The starting design is a 70-residue minibinder that lays its second and third helices against a mostly helical surface of a 14-3-3 domain-containing protein from Quercus. All structures and binding effects described here are predicted by computation, and none has been measured.

Target sequence: MNRSDHQPKTKAMTPSAREENVYMAKLFEQAQWYKEMVEFMEKVSAAVESKELTIKERNLLSIAYKNKIGARRALWRIISSIEQKEESHGNEDHVSMIQDYRSKIES

Starting design: MSFKEIVEKALERNEKFTKGNPELQIHVKVVKFLIKKIFEESDDDDSEEVVSPINVLFEDLAELIEEELQ

Backbone model:
Amino acid sequence: MNRSDHQPKTKAMTPSAREENVYMAKLFEQAQWYKEMVEFMEKVSAAVESKELTIKERNLLSIAYKNKIGARRALWRIISSIEQKEESHGNEDHVSMIQDYRSKIES
Amino acid sequence: MSFKEIVEKALERNEKFTKGNPELQIHVKVVKFLIKKIFEESDDDDSEEVVSPINVLFEDLAELIEEELQ
């Protein structure tokens, strides 16, 4: 049985730990928790400095980022709809609050 | 516990981290307003169409709080 202790200078990942991170990312994909899916696939990517990601791992990373971006885009659409409704009703304070949110997040 | 109740508890918890920071307090007020509007326009408060955007709002809030606590 081969076990490795923590190495202080590197974030080296054992083959079984890499497989575990991919497994966790797949679980989070099924749950539609794309922030967590990205986090686990970034662990896999960070451990492979030579860009030796498998085709499957590259696809999972791409899916994770695409879905995470999609969720944020959906939020922006909802916020824009709210903004338009508040503007049409003359609720300038509410429009200003929405614009403050956009500005804070974009910065 | 309903998603709405979960959101209310999460807001209370996050609000504690804004003490002494007027800019974060203003941001929490905006997040509360947006959450209120999202729930008002939804027929099903537990649907993914409600849960997903609210989760993104909390992700943004957590990142801002972490920045200020560092």
């Amino acid at each position: 049985m081969n076990r490795s202790d923590h190495q202080p200078k590197t974030k080296a990942m054992t083959p079984s730990a890499r497989e575990e991170n991919v497994y966790m990312a797949k679980l989070f994909e099924q749950a539609q928790w794309y922030k967590e899916m990205v986090e686990f696939m970034e662990k896999v990517s960070a451990a492979v400095e030579s860009k030796e990601l498998t085709i499957k791992e590259r696809n999972l990373l791409s899916i994770a980022y695409k879905n995470k971006i999609g969720a944020r885009r959906a939020l922006w659409r909802i916020i824009s709809s709210i903004e338009q409704k508040e503007e049409s009703h003359g609720n300038e304070d509410h429009v200003s609050m929405i614009q403050d949110y956009r500005s804070k997040i974009e910065s | 516990m309903s998603f709405k109740e979960i959101v209310e508890k999460a807001l209370e918890r996050n609000e504690k981290f804004t003490k002494g920071n007027p800019e974060l307090q203003i941001h929490v007020k905006v997040v509360k307003f947006l959450i209120k509007k999202i729930f008002e326009e939804s027929d099903d408060d537990d649907s993914e169409e409600v849960v997903s955007p609210i989760n993104v709002l909390f992700e943004d809030l957590a990142e801002l709080i972490e920045e200020e606590l560092q």

On binder helix 2, Val30, Phe33, Leu34 and Ile38 cover a largely hydrophobic stretch that includes the target's Ile78, Ile79, Ile82, Met97, Ile98 and Tyr101. On helix 3, Pro53, Val56 and Leu57 gather around target Leu75. Salt bridges join binder Glu23, Lys37, Glu41 and Asp60 to target Lys104, Glu86, Lys85 and Arg72, respectively. Each variant is made from the best binder so far, called the parent, and compared with it.

## Variant 1: positions 30 and 52

With serine in place of Val30 and alanine in place of Ser52, the design scores above the start and becomes the parent. Ser30 still rests against target Met97 and Tyr101, while Ala52 only brushes target Gln32, Tyr34 and Ala71. Nearby, binder Glu48 gains a hydrogen bond to target Tyr34, binder Val51 meets target Gln32, and binder Asn55 bonds to the backbone of target Ala31. Helix 3 may be seating more closely, though neither change can be credited alone.

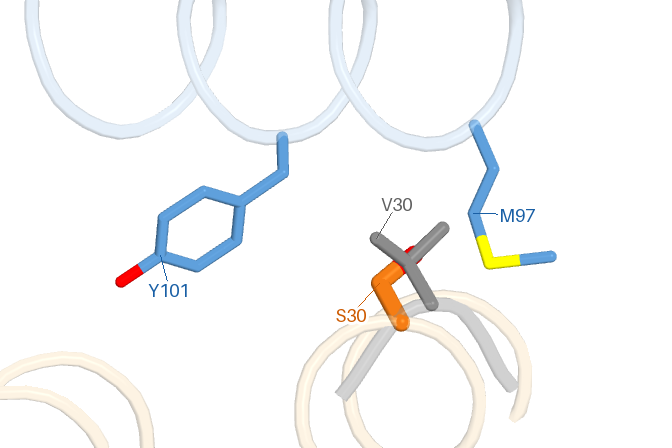
Serine (orange) in place of Val30 (gray), with target Met97 and Tyr101 in blue. Only one of the repeated predictions is pictured each time, with dashes for its possible hydrogen bonds; the description keeps to bonds found in a majority of the models.

## Variant 2: position 59

Tyrosine in place of Glu59 scores below the parent. On helix 3, the glutamate lies against target Trp33 and Lys35. Tyrosine keeps the lysine contact and hydrogen-bonds to target Glu36 but leaves the tryptophan, and binder Asn55 loses its hold on target Ala31 and Trp33. The larger ring may unsettle this edge of the interface.

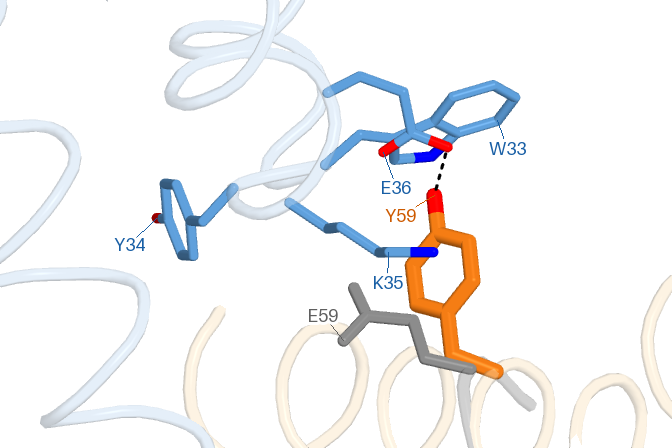
Tyrosine in place of Glu59, with target Trp33, Lys35 and Glu36.

## Variant 3: position 29

Arginine in place of Lys29 comes out about level in the prediction, so the parent stays. Both side chains are long and positive, and each only grazes target Met97 from helix 2, which probably leaves the swap little to affect.

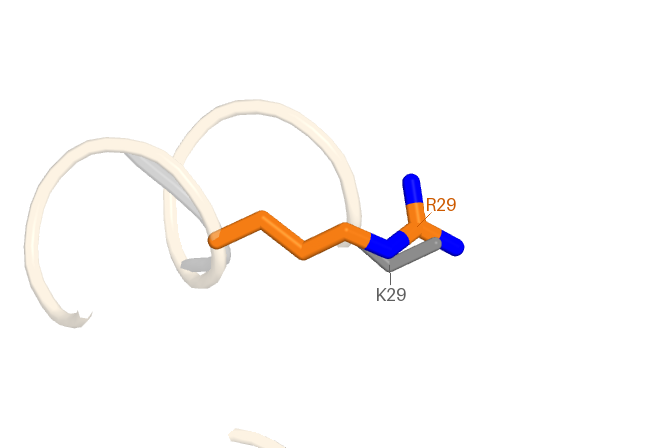
Arginine in place of Lys29, with no target residue near enough to draw.

## Variant 4: positions 38 and 64

Valine in place of Ile38, together with phenylalanine in place of Leu64, is far inferior by the score. Ile38 presses on target Ile78, which the shorter valine scarcely reaches. Position 64 trades target Ile105 for Lys104, and binder Asn55 loses its bond to target Ala31. Poorer hydrophobic packing at either site could be responsible.

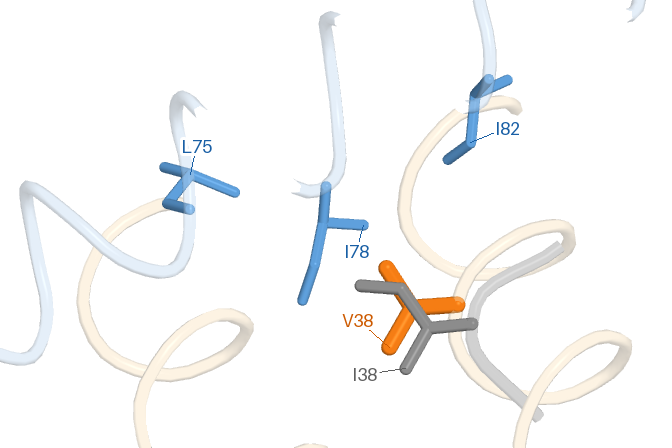
Valine in place of Ile38, near target Leu75, Ile78 and Ile82.

## Variant 5: positions 41 and 59

Arginine in place of Glu41 and tyrosine in place of Glu59 make the design far less likely to bind, by the model. Reversing the charge at 41 removes the salt bridge to target Lys85, although the arginine finds target Ile78 and Ile82 and hydrogen-bonds to Ser81. Tyr59 sits as before, and binder Asn55 loses its bonds to the target backbone. The drop exceeds that for tyrosine alone, suggesting that the salt bridge is worth more than its replacements.

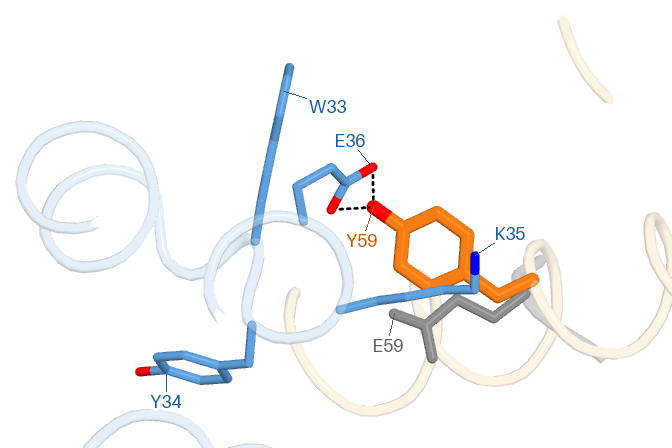
Tyrosine in place of Glu59, beside target Trp33 through Glu36.

## Variant 6: positions 59 and 64

Serine in place of Glu59 with tyrosine in place of Leu64 comes out behind in the prediction. Serine keeps target Lys35 but loses Trp33. Like phenylalanine earlier, Tyr64 lies on target Lys104 instead of Ile105, so aromatic rings may fit this spot poorly, though neither ring is tested alone.

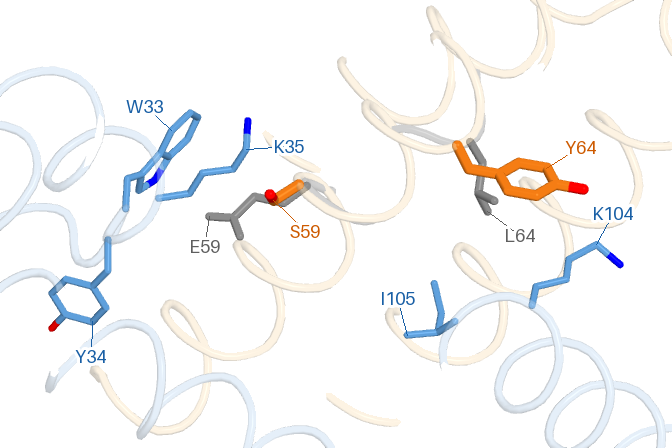
Serine in place of Glu59 and tyrosine in place of Leu64, with target Trp33, Lys35, Lys104 and Ile105.

## Variant 7: position 48

Proline in place of Glu48 is superior by the score and is carried forward. It gives up the hydrogen bond to target Tyr34 but stays against target Gln32, where binder Ala52 now settles too. Proline restricts the backbone and often suits the beginning of a helix, so it may steady this end of helix 3.

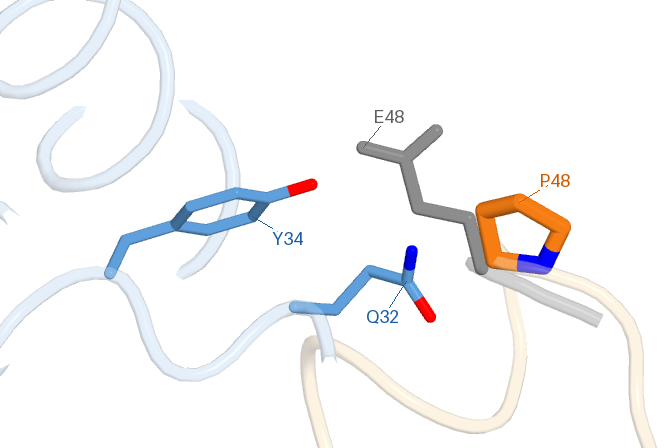
Proline in place of Glu48, with target Gln32 and Tyr34.

## Variant 8: positions 48 and 61

The variant with leucine in place of Pro48 and valine in place of Leu61 scores far below the parent. Leu48 still meets target Gln32, but binder Val51 and Ala52 come away from it, and binder Asn55 loses its bond to target Ala31. Position 61 has no lasting target contact in either form. Valine, a poorer helix former, could instead be acting on the binder's own fold.

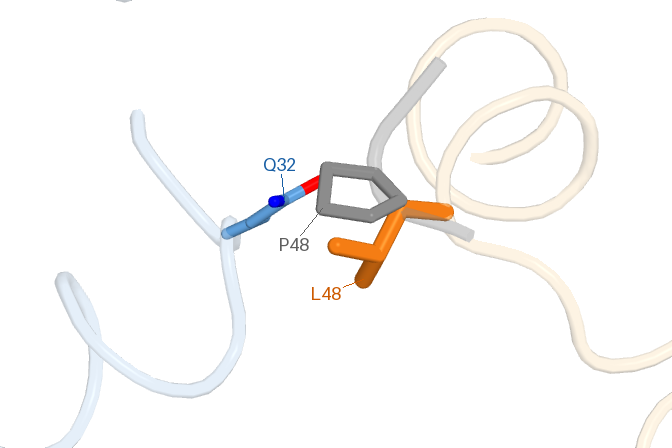
Leucine in place of Pro48, next to target Gln32.

## Variant 9: positions 59 and 60

Lysines in place of both Glu59 and Asp60 leave the design far behind in the prediction. In the parent, Asp60 forms a salt bridge with target Arg72, and Glu59 lies against target Lys35. The variant cannot be placed reliably on the target, so repulsion between the new lysines and those positive residues is only a plausible explanation.

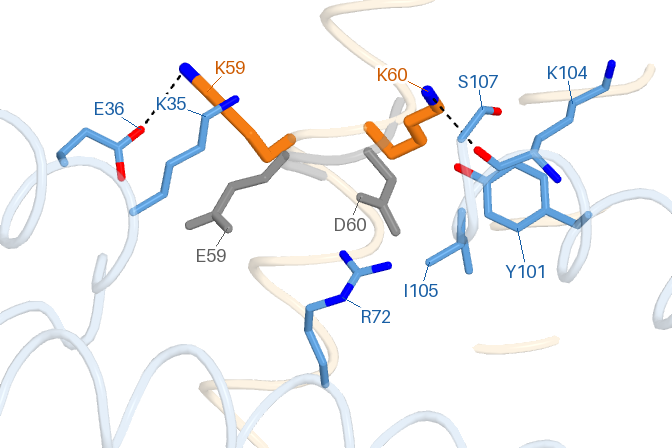
Lysines in place of Glu59 and Asp60, with target Lys35, Glu36, Arg72 and Ile105.

## Variant 10: positions 29 and 55

By the score, aspartate in place of Lys29 plus leucine in place of Asn55 is far inferior. Position 29 remains at the fringe of target Met97. The asparagine lies on target Trp33 and hydrogen-bonds to the backbone of target Ala31 and Gln32, bonds a leucine side chain cannot make. The binder shifts, bringing Leu55 onto target Met41 and Glu42 and taking helix 3 off target Gln32. This suggests that Asn55 helps fix the binder's position.

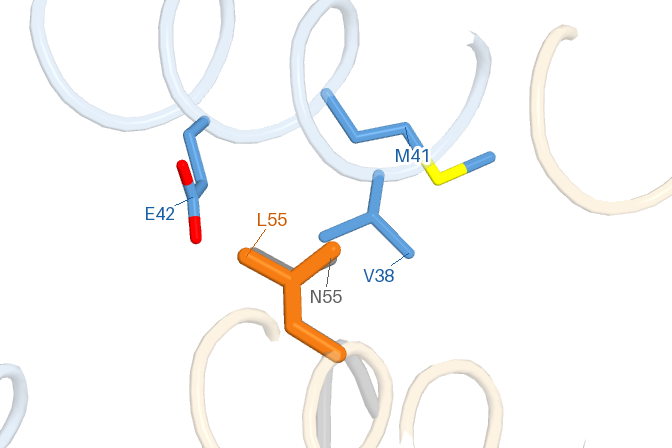
Leucine in place of Asn55, with the parent overlaid on the new pose beside target Val38, Met41 and Glu42.

## Variant 11: positions 33 and 59

With asparagine in place of Phe33 and methionine in place of Glu59, binding is far less likely, by the model. No dependable arrangement of the complex emerges. The parent's Phe33 nestles among target Glu86, His94, Met97 and Ile98, a space that a small polar amide would probably fill poorly. The methionine may also contribute.

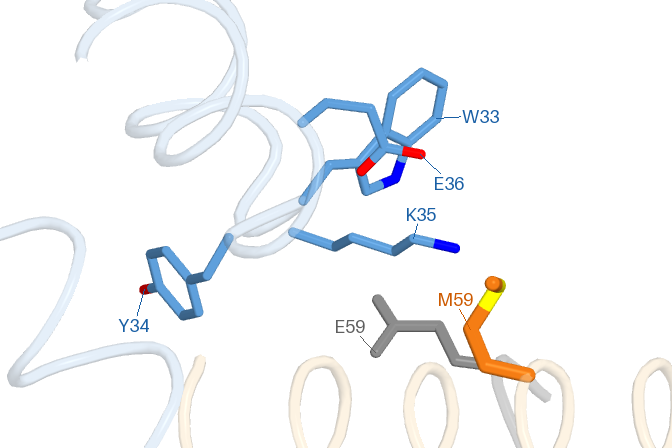
Methionine in place of Glu59, with target Trp33, Lys35 and Glu36.

## Variant 12: positions 57 and 61

Glutamate in place of Leu57, paired with isoleucine in place of Leu61, scores far below the parent. Leu57 sits against target Leu75 and Tyr101, where burying a charge would be costly, while Leu61 has no regular partner on the target. The glutamate seems the likelier cause, but the variant's placement is too uncertain to show new contacts.

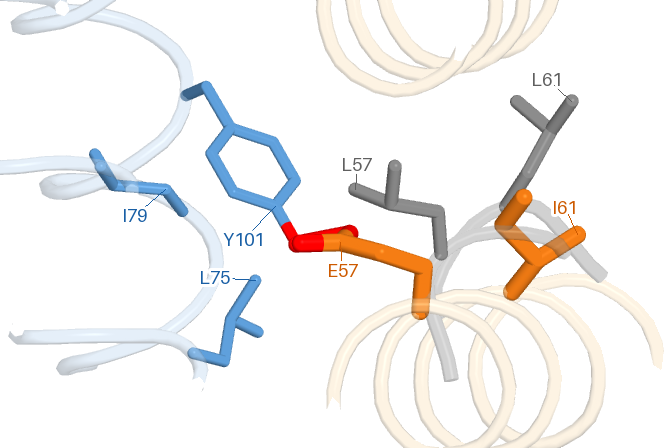
Glutamate in place of Leu57 and isoleucine in place of Leu61, with target Leu75, Ile79 and Tyr101.

## Variant 13: positions 10 and 59

Arginine in place of Ala10 and aspartate in place of Glu59 put the design ahead in the prediction, and both are kept. From helix 1, where alanine has no steady target contact, arginine reaches target Trp33. The shorter Asp59 lets go of that ring but stays on target Lys35, still near the like charge of target Glu36. Arginine often pairs well with aromatic rings, which may help here, although the two changes are not separated.

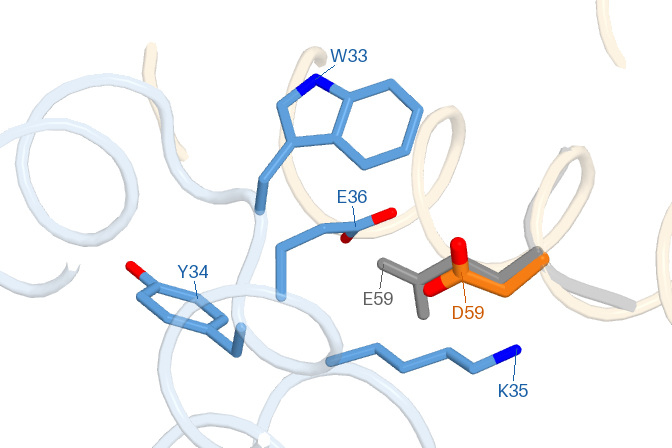
Aspartate in place of Glu59, with target Trp33, Lys35 and Glu36.

## Variant 14: position 48

Lysine in place of Pro48 scores about the same as the parent, which keeps its proline. Lysine also rests on target Gln32, and binder Asp60 picks up packing against target Tyr101. Proline's rigidity therefore seems dispensable, and its earlier gain may owe something to the removal of glutamate.

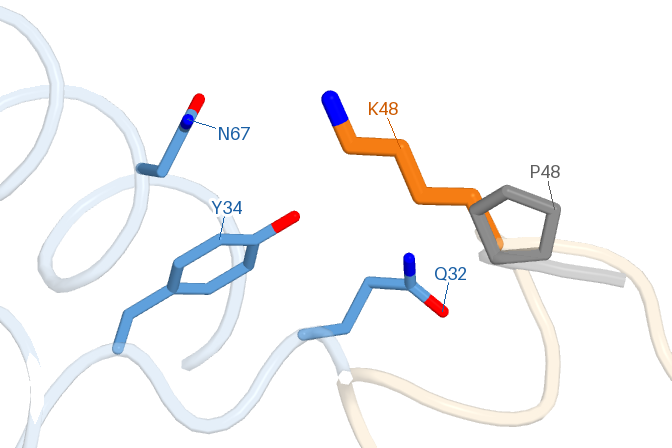
Lysine in place of Pro48, with target Gln32, Tyr34 and Asn67.

## Variant 15: positions 55 and 56

A design carrying tryptophan in place of Asn55 and glutamine in place of Val56 comes out far behind in the prediction. Trp55 touches target Trp33 without the asparagine's bonds to the target backbone, and binder Arg10 loses that ring. Gln56 exchanges target Ala71 for Arg72 and brings a polar side chain against target Leu75. Either the missing bonds or this mismatch could explain the drop.

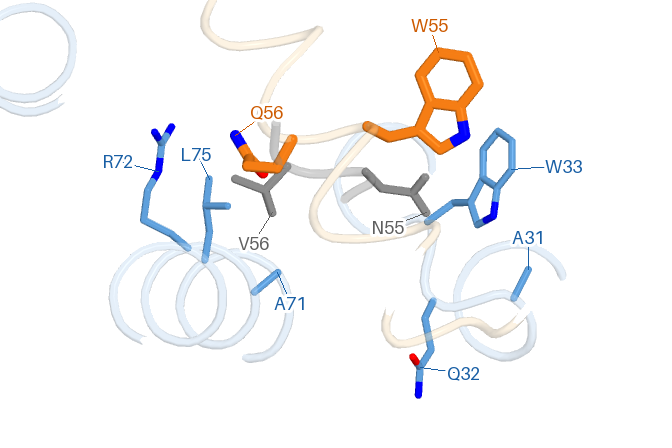
Tryptophan in place of Asn55 and glutamine in place of Val56, with target Ala31, Gln32, Trp33, Ala71, Arg72 and Leu75.

## Variant 16: position 52

Methionine in place of Ala52 is inferior by the score. It keeps target Gln32 and adds Tyr34, but binder Asn55 loses its bond to target Ala31, binder Glu63 its salt bridge to target Lys35, and binder Ser30 its contact with target Tyr101. The extra bulk may nudge the binder out of its seat.

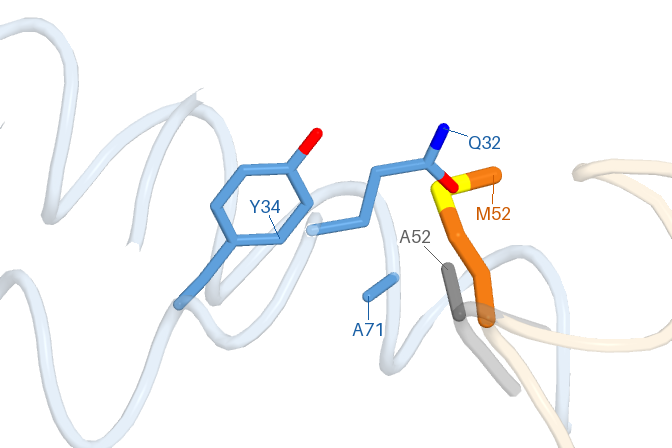
Methionine in place of Ala52, with target Gln32, Tyr34 and Ala71.

## What the target wants

The best design is variant 13, which scores far above the start and has a confidently predicted interface. It differs from the start by Arg10, Ser30, Pro48, Ala52 and Asp59.

Final design: MSFKEIVEKRLERNEKFTKGNPELQIHVKSVKFLIKKIFEESDDDDSPEVVAPINVLFDDLAELIEEELQ

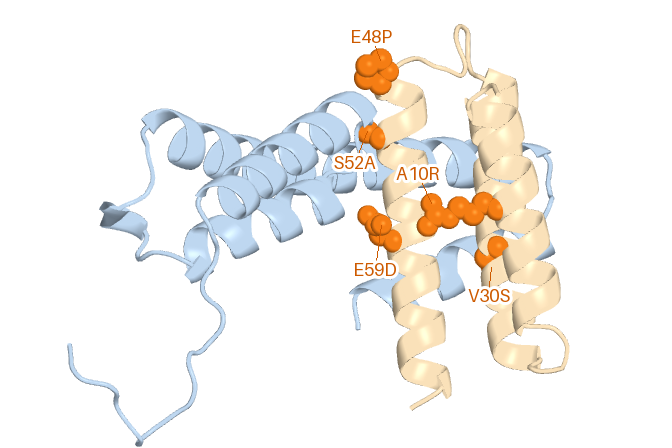
The final complex, with the target pale blue, the binder pale orange and the side chains that differ from the start as orange spheres.

The predictions favor a hydrophobic centre: binder Phe33 against target Met97 and Ile98, and the aliphatic Leu34, Ile38, Pro53, Val56, Leu57 and Leu64 over target Leu75, Ile78, Ile79, Tyr101 and Ile105. Around it they favor complementary charges, with binder acids at 23, 41, 59, 60 and 63 facing the target's lysines and Arg72, and binder Lys37 facing target Glu86. Near the target's Gln32 and Trp33 loop, the preferred binder has a hydrogen-bonding asparagine at 55, a small residue at 52, proline or lysine at 48, and arginine at 10 together with aspartate at 59.

The predictions disfavor methionine at 52 and tyrosine at 59, even though each adds a contact. Paired changes, which are less conclusive, also argue against polar residues at 33, 56 or 57, a shorter side chain at 38, aromatic rings at 64, reversed charges at 41 or 60, and hydrophobic replacements for Asn55.